Engineer: The target is the IrrE N-terminal-like domain-containing protein.

Target sequence: MAIFNDSSDLQRYLINQNLFDYQKLINEFDIDIVRSNEMPETLLGLAVPRTRTIFINSTPSPVGGTFVLIHELTHVLMGVESAAFYKSSYVSTRKNEVVANNGAFFILVREFINQWSIDKLHFNVNTFMDYYRIPLMYYFQIKAFVAQHVDEIFA

Starting minibinder: MVTLKELAVILAMLVAVLKKMDEDEDEEEIEKLLEEAKKIAKKKPGFKIEIDGDKVTVSSKDGKLVFKKENAKDVVVLVILKYKKER

Backbone model:
């Protein structure tokens, strides 16, 4: 059961609500985050949209926990079941994964710039990715996404 | 007995695997996902996951769930809702 039809719907909602804090988004839609140590080491997270539930592996990972959470949150918001596997998941170029990643980047960049009072002239993709421990494979996708959506991100 | 939380996680992972199979994903990745699910199942005595064509059977010492792949999402929803009610 999708809450938003696509990344544009999500972006409009966040802008219209003047919403930069993803925790408020989680609370607004009653998203349930369940942490588990019964997940395989390679499974970082699971999204079950119909119950608005995200399972997060409580075992430490090189991939940032916030990035995993917001990636799965975007899947829940878009109504797409998902499992995020370390190393295997970051090579996917399917439309659903691209949409989910772009949604996650929009949410996280806006939280990042608001938290640190960063304007578009001072935004640095590497600093952003380091802060959230986002896999390096996403560098060019994030750079292109921010350039394409600069007005929406910094609105 | 397998806890409802453990069952919910395993079933949610199975749904994700079945979705990847339908999307014609990398066969090697799918096999890795199934192997990981089987490892979790083997840690619990009497717990077993069997996939035979369109039929999925999840068995434990306390009983079994039998469902068609097409109904897997509904089964996951029911198990998660029960888990949330009882936690």
């Amino acid at each position: 059961m999708a809450i938003f039809n696509d990344s544009s719907d999500l972006q409009r909602y966040l802008i219209n609500q003047n919403l930069f804090d993803y925790q408020k988004l989680i609370n607004e839609f009653d998203i349930d985050i369940v942490r588990s140590n019964e997940m395989p080491e390679t499974l970082l997270g699971l999204a079950v949209p119909r119950t608005r539930t995200i399972f997060i592996n409580s075992t430490p990972s090189p991939v940032g926990g916030t990035f995993v959470l917001i990636h799965e949150l975007t899947h829940v918001l878009m109504g797409v079941e998902s499992a995020a596997f370390y190393k295997s998941s970051y090579v996917s170029t399917r439309k659903n994964e691209v949409v989910a990643n772009n949604g996650a980047f929009f949410i996280l960049v806006r939280e990042f710039i608001n938290q640190w009072s960063i304007d578009k002239l001072h935004f640095n993709v590497n600093t952003f990715m380091d802060y959230y421990r986002i896999p390096l494979m996403y560098y060019f996708q994030i750079k292109a996404f921010v350039a394409q959506h600069v007005d929406e991100i910094f609105a | 007995m397998v806890t409802l939380k453990e069952l919910a996680v395993i079933l949610a992972m199975l749904v994700a695997v079945l979705k990847k199979m339908d999307e014609d994903e990398d066969e090697e990745e799918i096999e890795k996902l199934l192997e990981e699910a089987k490892k979790i199942a083997k840690k619990k005595p009497g717990f077993k996951i069997e996939i035979d064509g369109d039929k999925v059977t999840v068995s434990s010492k306390d009983g079994k769930l039998v469902f068609k792949k097409e109904n897997a999402k509904d089964v996951v929803v029911l198990v998660i809702l029960k888990y949330k009610k009882e936690r």

Every structure and outcome discussed here is computed rather than measured.

What does D24A/K84M do to the binder?

Analyst: D24 has no steady partner, while K84 forms a salt bridge with target D32 and hydrogen bonds to T53 and the T51 backbone. The variant ranks far lower, with no reliable placement on the target. Losing lysine's polar contacts is the likely cause, though neither substitution is tested alone.

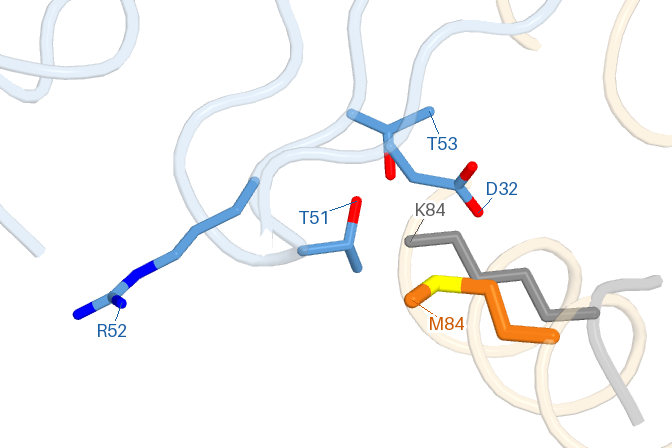
K84M beside target D32, T51, R52 and T53, with the old side chain gray, the new one orange and target residues blue. Throughout, dashed lines are the polar contacts of just the one model drawn; the text follows the consensus of the predictions, so the two can differ.

Engineer: And A12M/M13R/E23Y, in helix 1?

Analyst: A12 grazes target L46 and V48, M13 rests on L43 and F85, and E23's backbone hydrogen bonds to R94. The calculation strongly disfavors this step and finds no convincing complex. Added bulk or charge may fit poorly against that hydrophobic surface.

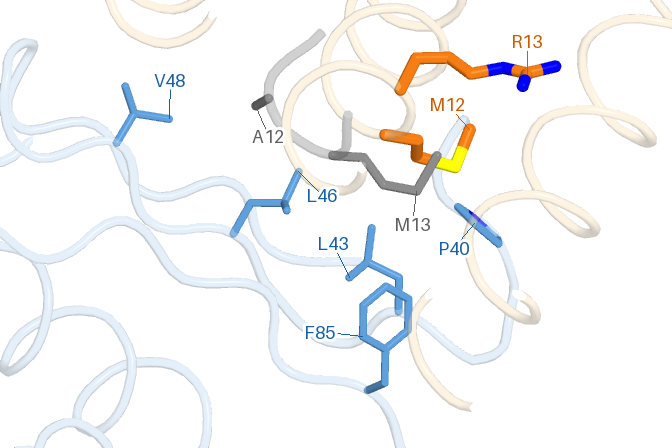
M13R and A12M overlaid on the earlier pose, near target L43, L46, V48 and F85.

Engineer: What about V15N/I80Q?

Analyst: V15 touches target E81, and I80 covers V48, T51 and F55. This is expected to be a much weaker binder, so the starting design stays. N15 hardly reaches E81, while Q80 keeps its neighbors and hydrogen bonds to T51. That bond may not repay burying a polar amide in a largely nonpolar patch.

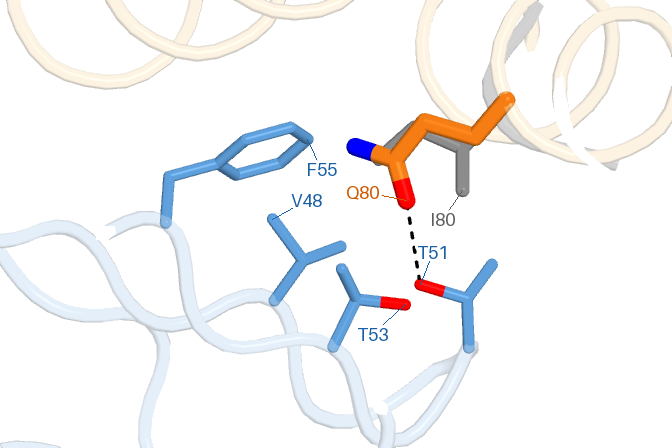
I80Q among target V48, T51, T53 and F55.

Engineer: How does K73E/L81V fare?

Analyst: In helix 3, K73 forms a salt bridge with target E81, and L81 leans on T51. The pair ranks higher and becomes the best design so far. E73 lies against target R50 but near the like-charged E81, and V81 has no steady partner, so the contacts don't readily explain the gain.

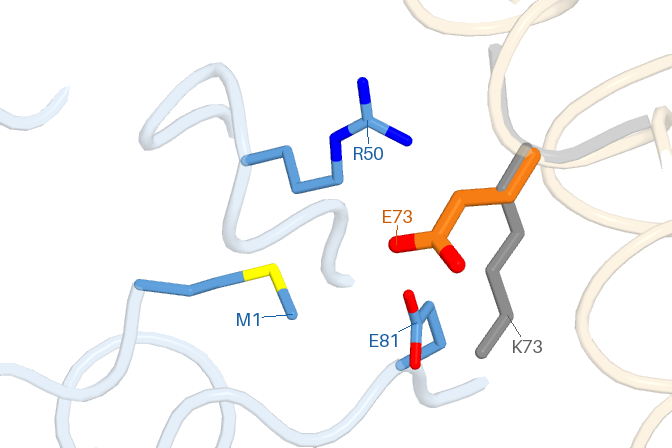
K73E with target M1, R50 and E81.

Engineer: From there, what does E73N/Y83I do?

Analyst: E73 contacts target R50, and Y83, further along helix 3, meets V34. The variant underperforms in silico. N73 hydrogen bonds to target E81, but I83 loses V34 and the binder shifts, breaking its K5 hydrogen bond to target R35. Those losses may outweigh the new bond.

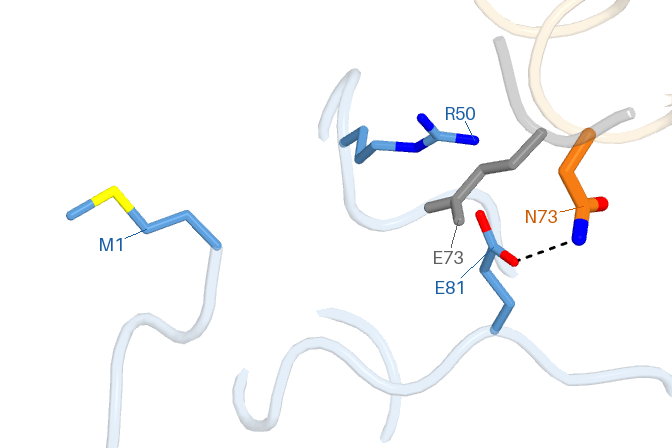
E73N with target M1, R50 and E81.

Engineer: And V76L/I80L, in the same helix?

Analyst: V76 skims target V48, while I80 sits on V48, T51 and F55. This step is predicted to boost binding, and both substitutions are kept. L80 adds target T53, and L76 lightly reaches L46, V48 and F55. The binder shifts, settling V9, A12 and A16 against target S36, F55 and L43 respectively, which suggests a better fit across both helices.

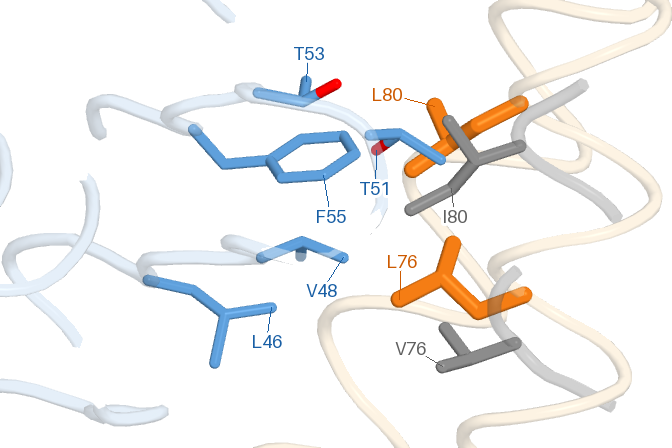
I80L and V76L with target L46, V48, T51, T53 and F55.

Engineer: What happens with A16Q/E73I?

Analyst: A16, in helix 1, nestles against target L43 and F85, and E73 now touches E81. The result ranks far below the best design so far. Q16 moves to target L46, A83 and A84 and hydrogen bonds to S82, while I73 makes only glancing contacts. Binder K19 and K20 lose partners, so glutamine may be too large for this spot.

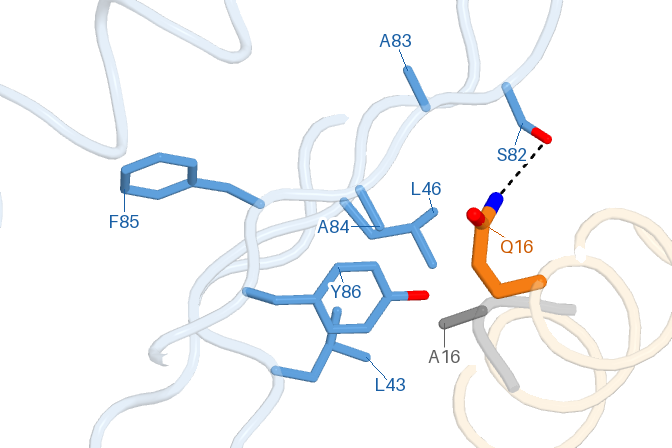
A16Q near target L43, L46, S82, A83, A84 and F85.

Engineer: How about K19L/F47V/V81L?

Analyst: K19, in helix 1, forms a salt bridge with target E81, loop residue F47 has no steady contact, and V81 just brushes T51. The calculation favors the combination, which is carried forward. L19 lies against target E81 and S82, L81 regains T51, and V47 stays off the interface. Extra packing may help, but no single substitution can take the credit.

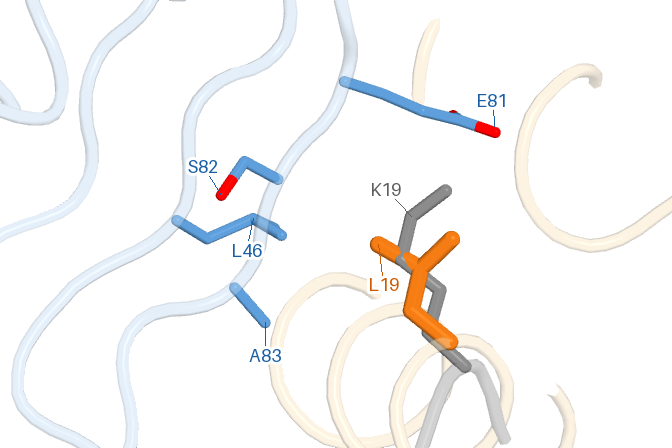
K19L beside target L46, E81, S82 and A83.

Engineer: And V17I/L19K/L80V?

Analyst: V17 grazes target F85, L19 meets E81 and S82, and L80 spans V48, T51, T53 and F55. Predicted binding is about the same, so nothing is kept. I17 remains peripheral, K19 restores the E81 salt bridge, and V80 loses only V48. These swaps may each be tolerated, or their effects may cancel.

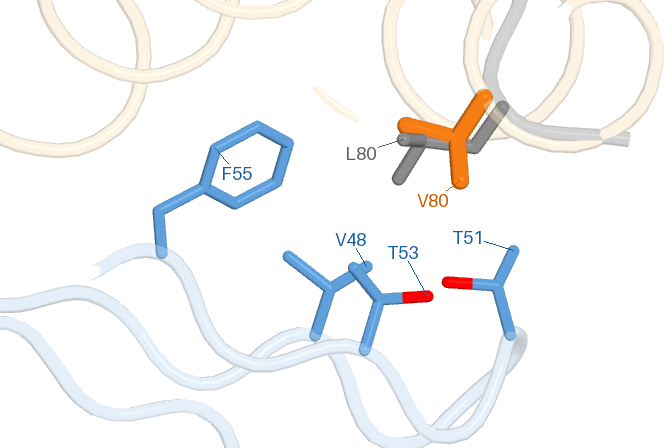
L80V among target V48, T51, T53 and F55.

Engineer: What does M13G/E73D do?

Analyst: M13 now rests on target M39 and P40, and E73 on E81. The variant ranks about level and is set aside. G13 hardly reaches the target, while D73 forms a salt bridge with R50. Either methionine contributes little or the new charge pair offsets its loss.

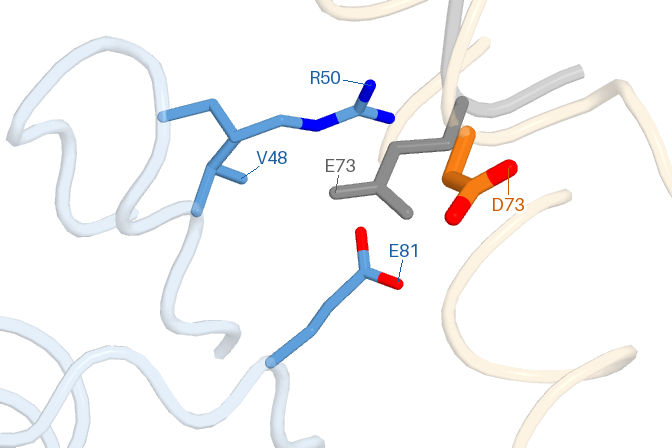
E73D with target V48, R50 and E81.

Engineer: And E36D/E73Y?

Analyst: E36, in helix 2, contacts target P40 and hydrogen bonds to the E41 backbone, while E73 adjoins E81. The calculation shows no real preference, leaving the best design so far unchanged. D36 keeps P40 without the hydrogen bond, and Y73 spreads over target V48, R50 and E81. Position 73 apparently need not be acidic.

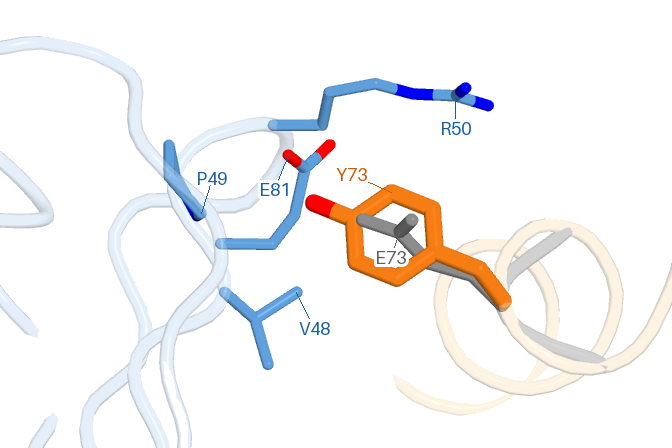
E73Y with target V48, P49, R50 and E81.

Engineer: How does L33I/K44I compare?

Analyst: L33, in helix 2, touches target F85, and loop residue K44 forms a salt bridge with E38. This step is predicted to diminish binding. I33 keeps F85 and adds P40, but I44 has no steady partner. The lost salt bridge is a plausible cause, as is binder E36 approaching the like-charged target E41.

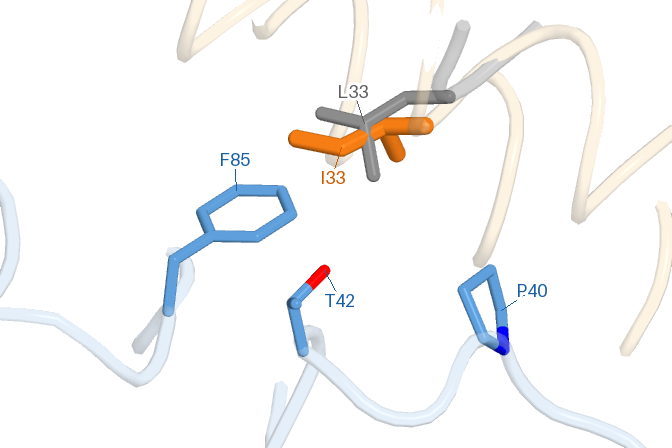
L33I near target P40, T42 and F85.

Engineer: What about L19D/K20D/I40L?

Analyst: L19 contacts target E81 and S82, K20 lies on F85 and hydrogen bonds to S88, and I40, in helix 2, covers E38, M39 and P40. The variant ranks lower. L40 keeps those neighbors, and D19 and D20 form salt bridges with target R94 and K87. Repulsion between D19 and target E81, plus packing lost elsewhere, may outweigh those gains.

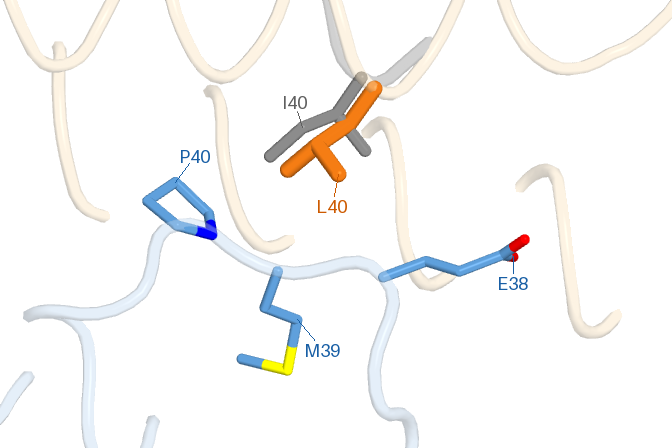
I40L against target E38, M39 and P40.

Engineer: And A16L/E36K/L80S?

Analyst: A16 fits against target L43 and F85, E36 meets P40 and E41, and L80 covers the patch around F55. This step underperforms badly in silico, yielding no dependable bound arrangement. Crowding at binder position 16 and lost hydrophobic packing at 80 are both plausible, but cannot be separated from the charge reversal.

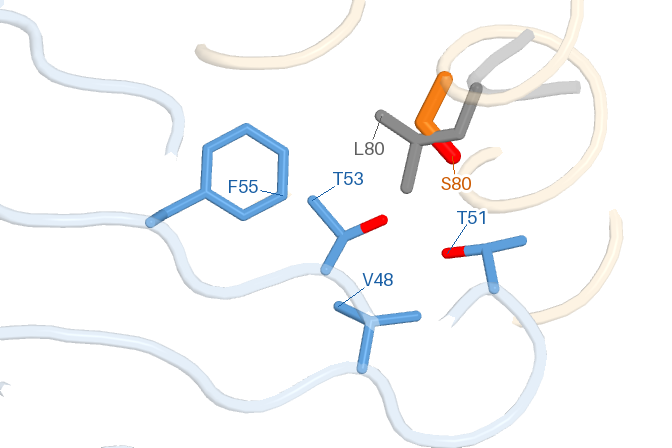
L80S overlaid on the earlier pose, with target V48, T51, T53 and F55.

Engineer: What does L80M/L81S do?

Analyst: Both leucines touch target T51, and L80 also reaches V48, T53 and F55. Expected binding hardly changes, and the leucines stay. M80 keeps all but V48, while S81 loses contact. Position 80 seems to accept several hydrophobic shapes, and 81 looks secondary.

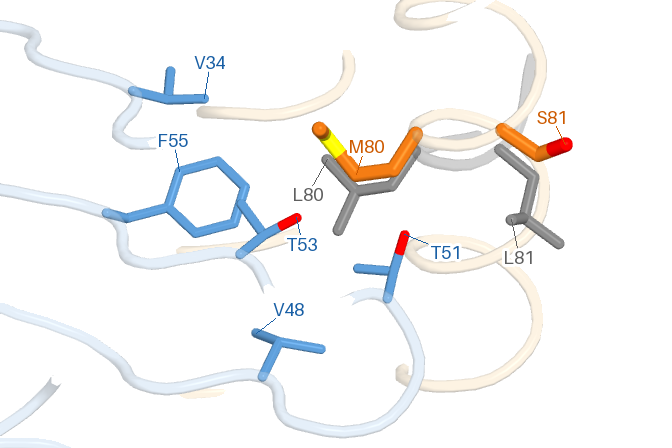
L80M and L81S with target V34, V48, T51, T53 and F55.

Engineer: How about A16I/K84E?

Analyst: A16 sits against target L43 and F85, while K84 contacts D32 and hydrogen bonds to the T51 backbone. The pair is heavily disfavored by the calculation. I16 moves to target L46, and E84 puts a negative charge beside D32. Both crowding and repulsion would fit the other steps at these positions.

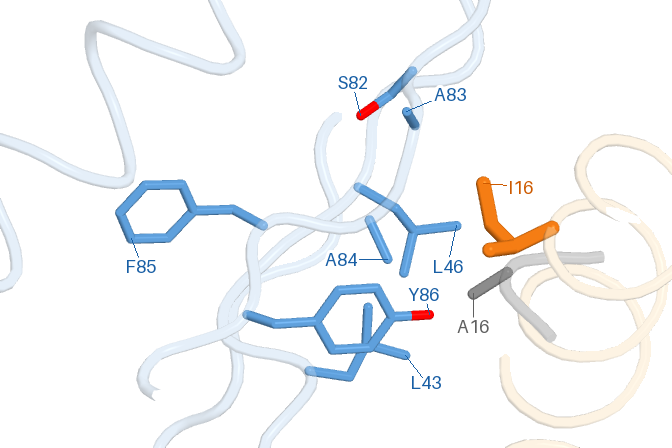
A16I near target L43, L46 and F85.

Engineer: Which design is best overall?

Analyst: The one carrying K19L/F47V/K73E/V76L/I80L, with position 81 back at leucine. It is expected to be a much stronger binder than the start, and its interface is predicted with confidence.

Final sequence: MVTLKELAVILAMLVAVLLKMDEDEDEEEIEKLLEEAKKIAKKKPGVKIEIDGDKVTVSSKDGKLVFKKENAEDVLVLVLLKYKKER

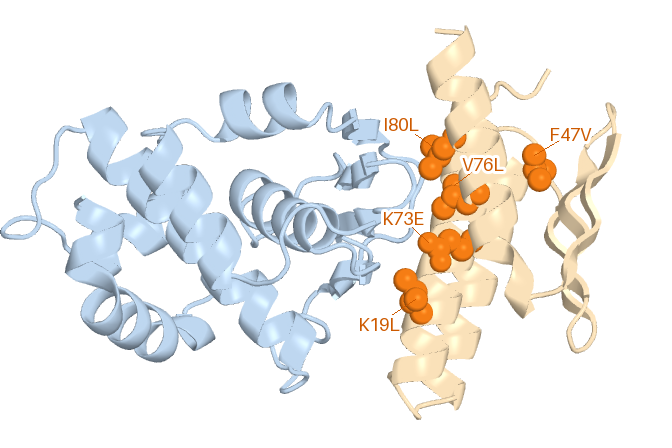
The whole final complex, with the target pale blue, the binder pale orange and side chains that differ from the start as orange spheres.

Engineer: What does this target want from a binder?

Analyst: The predictions favor a hydrophobic center edged with complementary charges, though substitutions always come in groups, so individual roles are inferred. Binder position 80 suits leucine or a similar nonpolar residue against target T51, T53 and F55, with binder A8, V9, A12 and L76 also gathered around F55. Position 16 appears to need something small, like alanine, beside target L43 and F85, while binder L33 and I40 cover F85 and the P40 loop.

At the edges, the predictions favor keeping binder K84 and R87 near target D32, K44 near E38, D74 near R50 and E23 near R94. Binder positions 73 and 81 look more permissive. The choices to avoid are those seen in lower-ranked designs, chiefly bulk at 16, a polar residue at 80, acids at 19 and 20 together, and replacing the lysine at 44 or 84.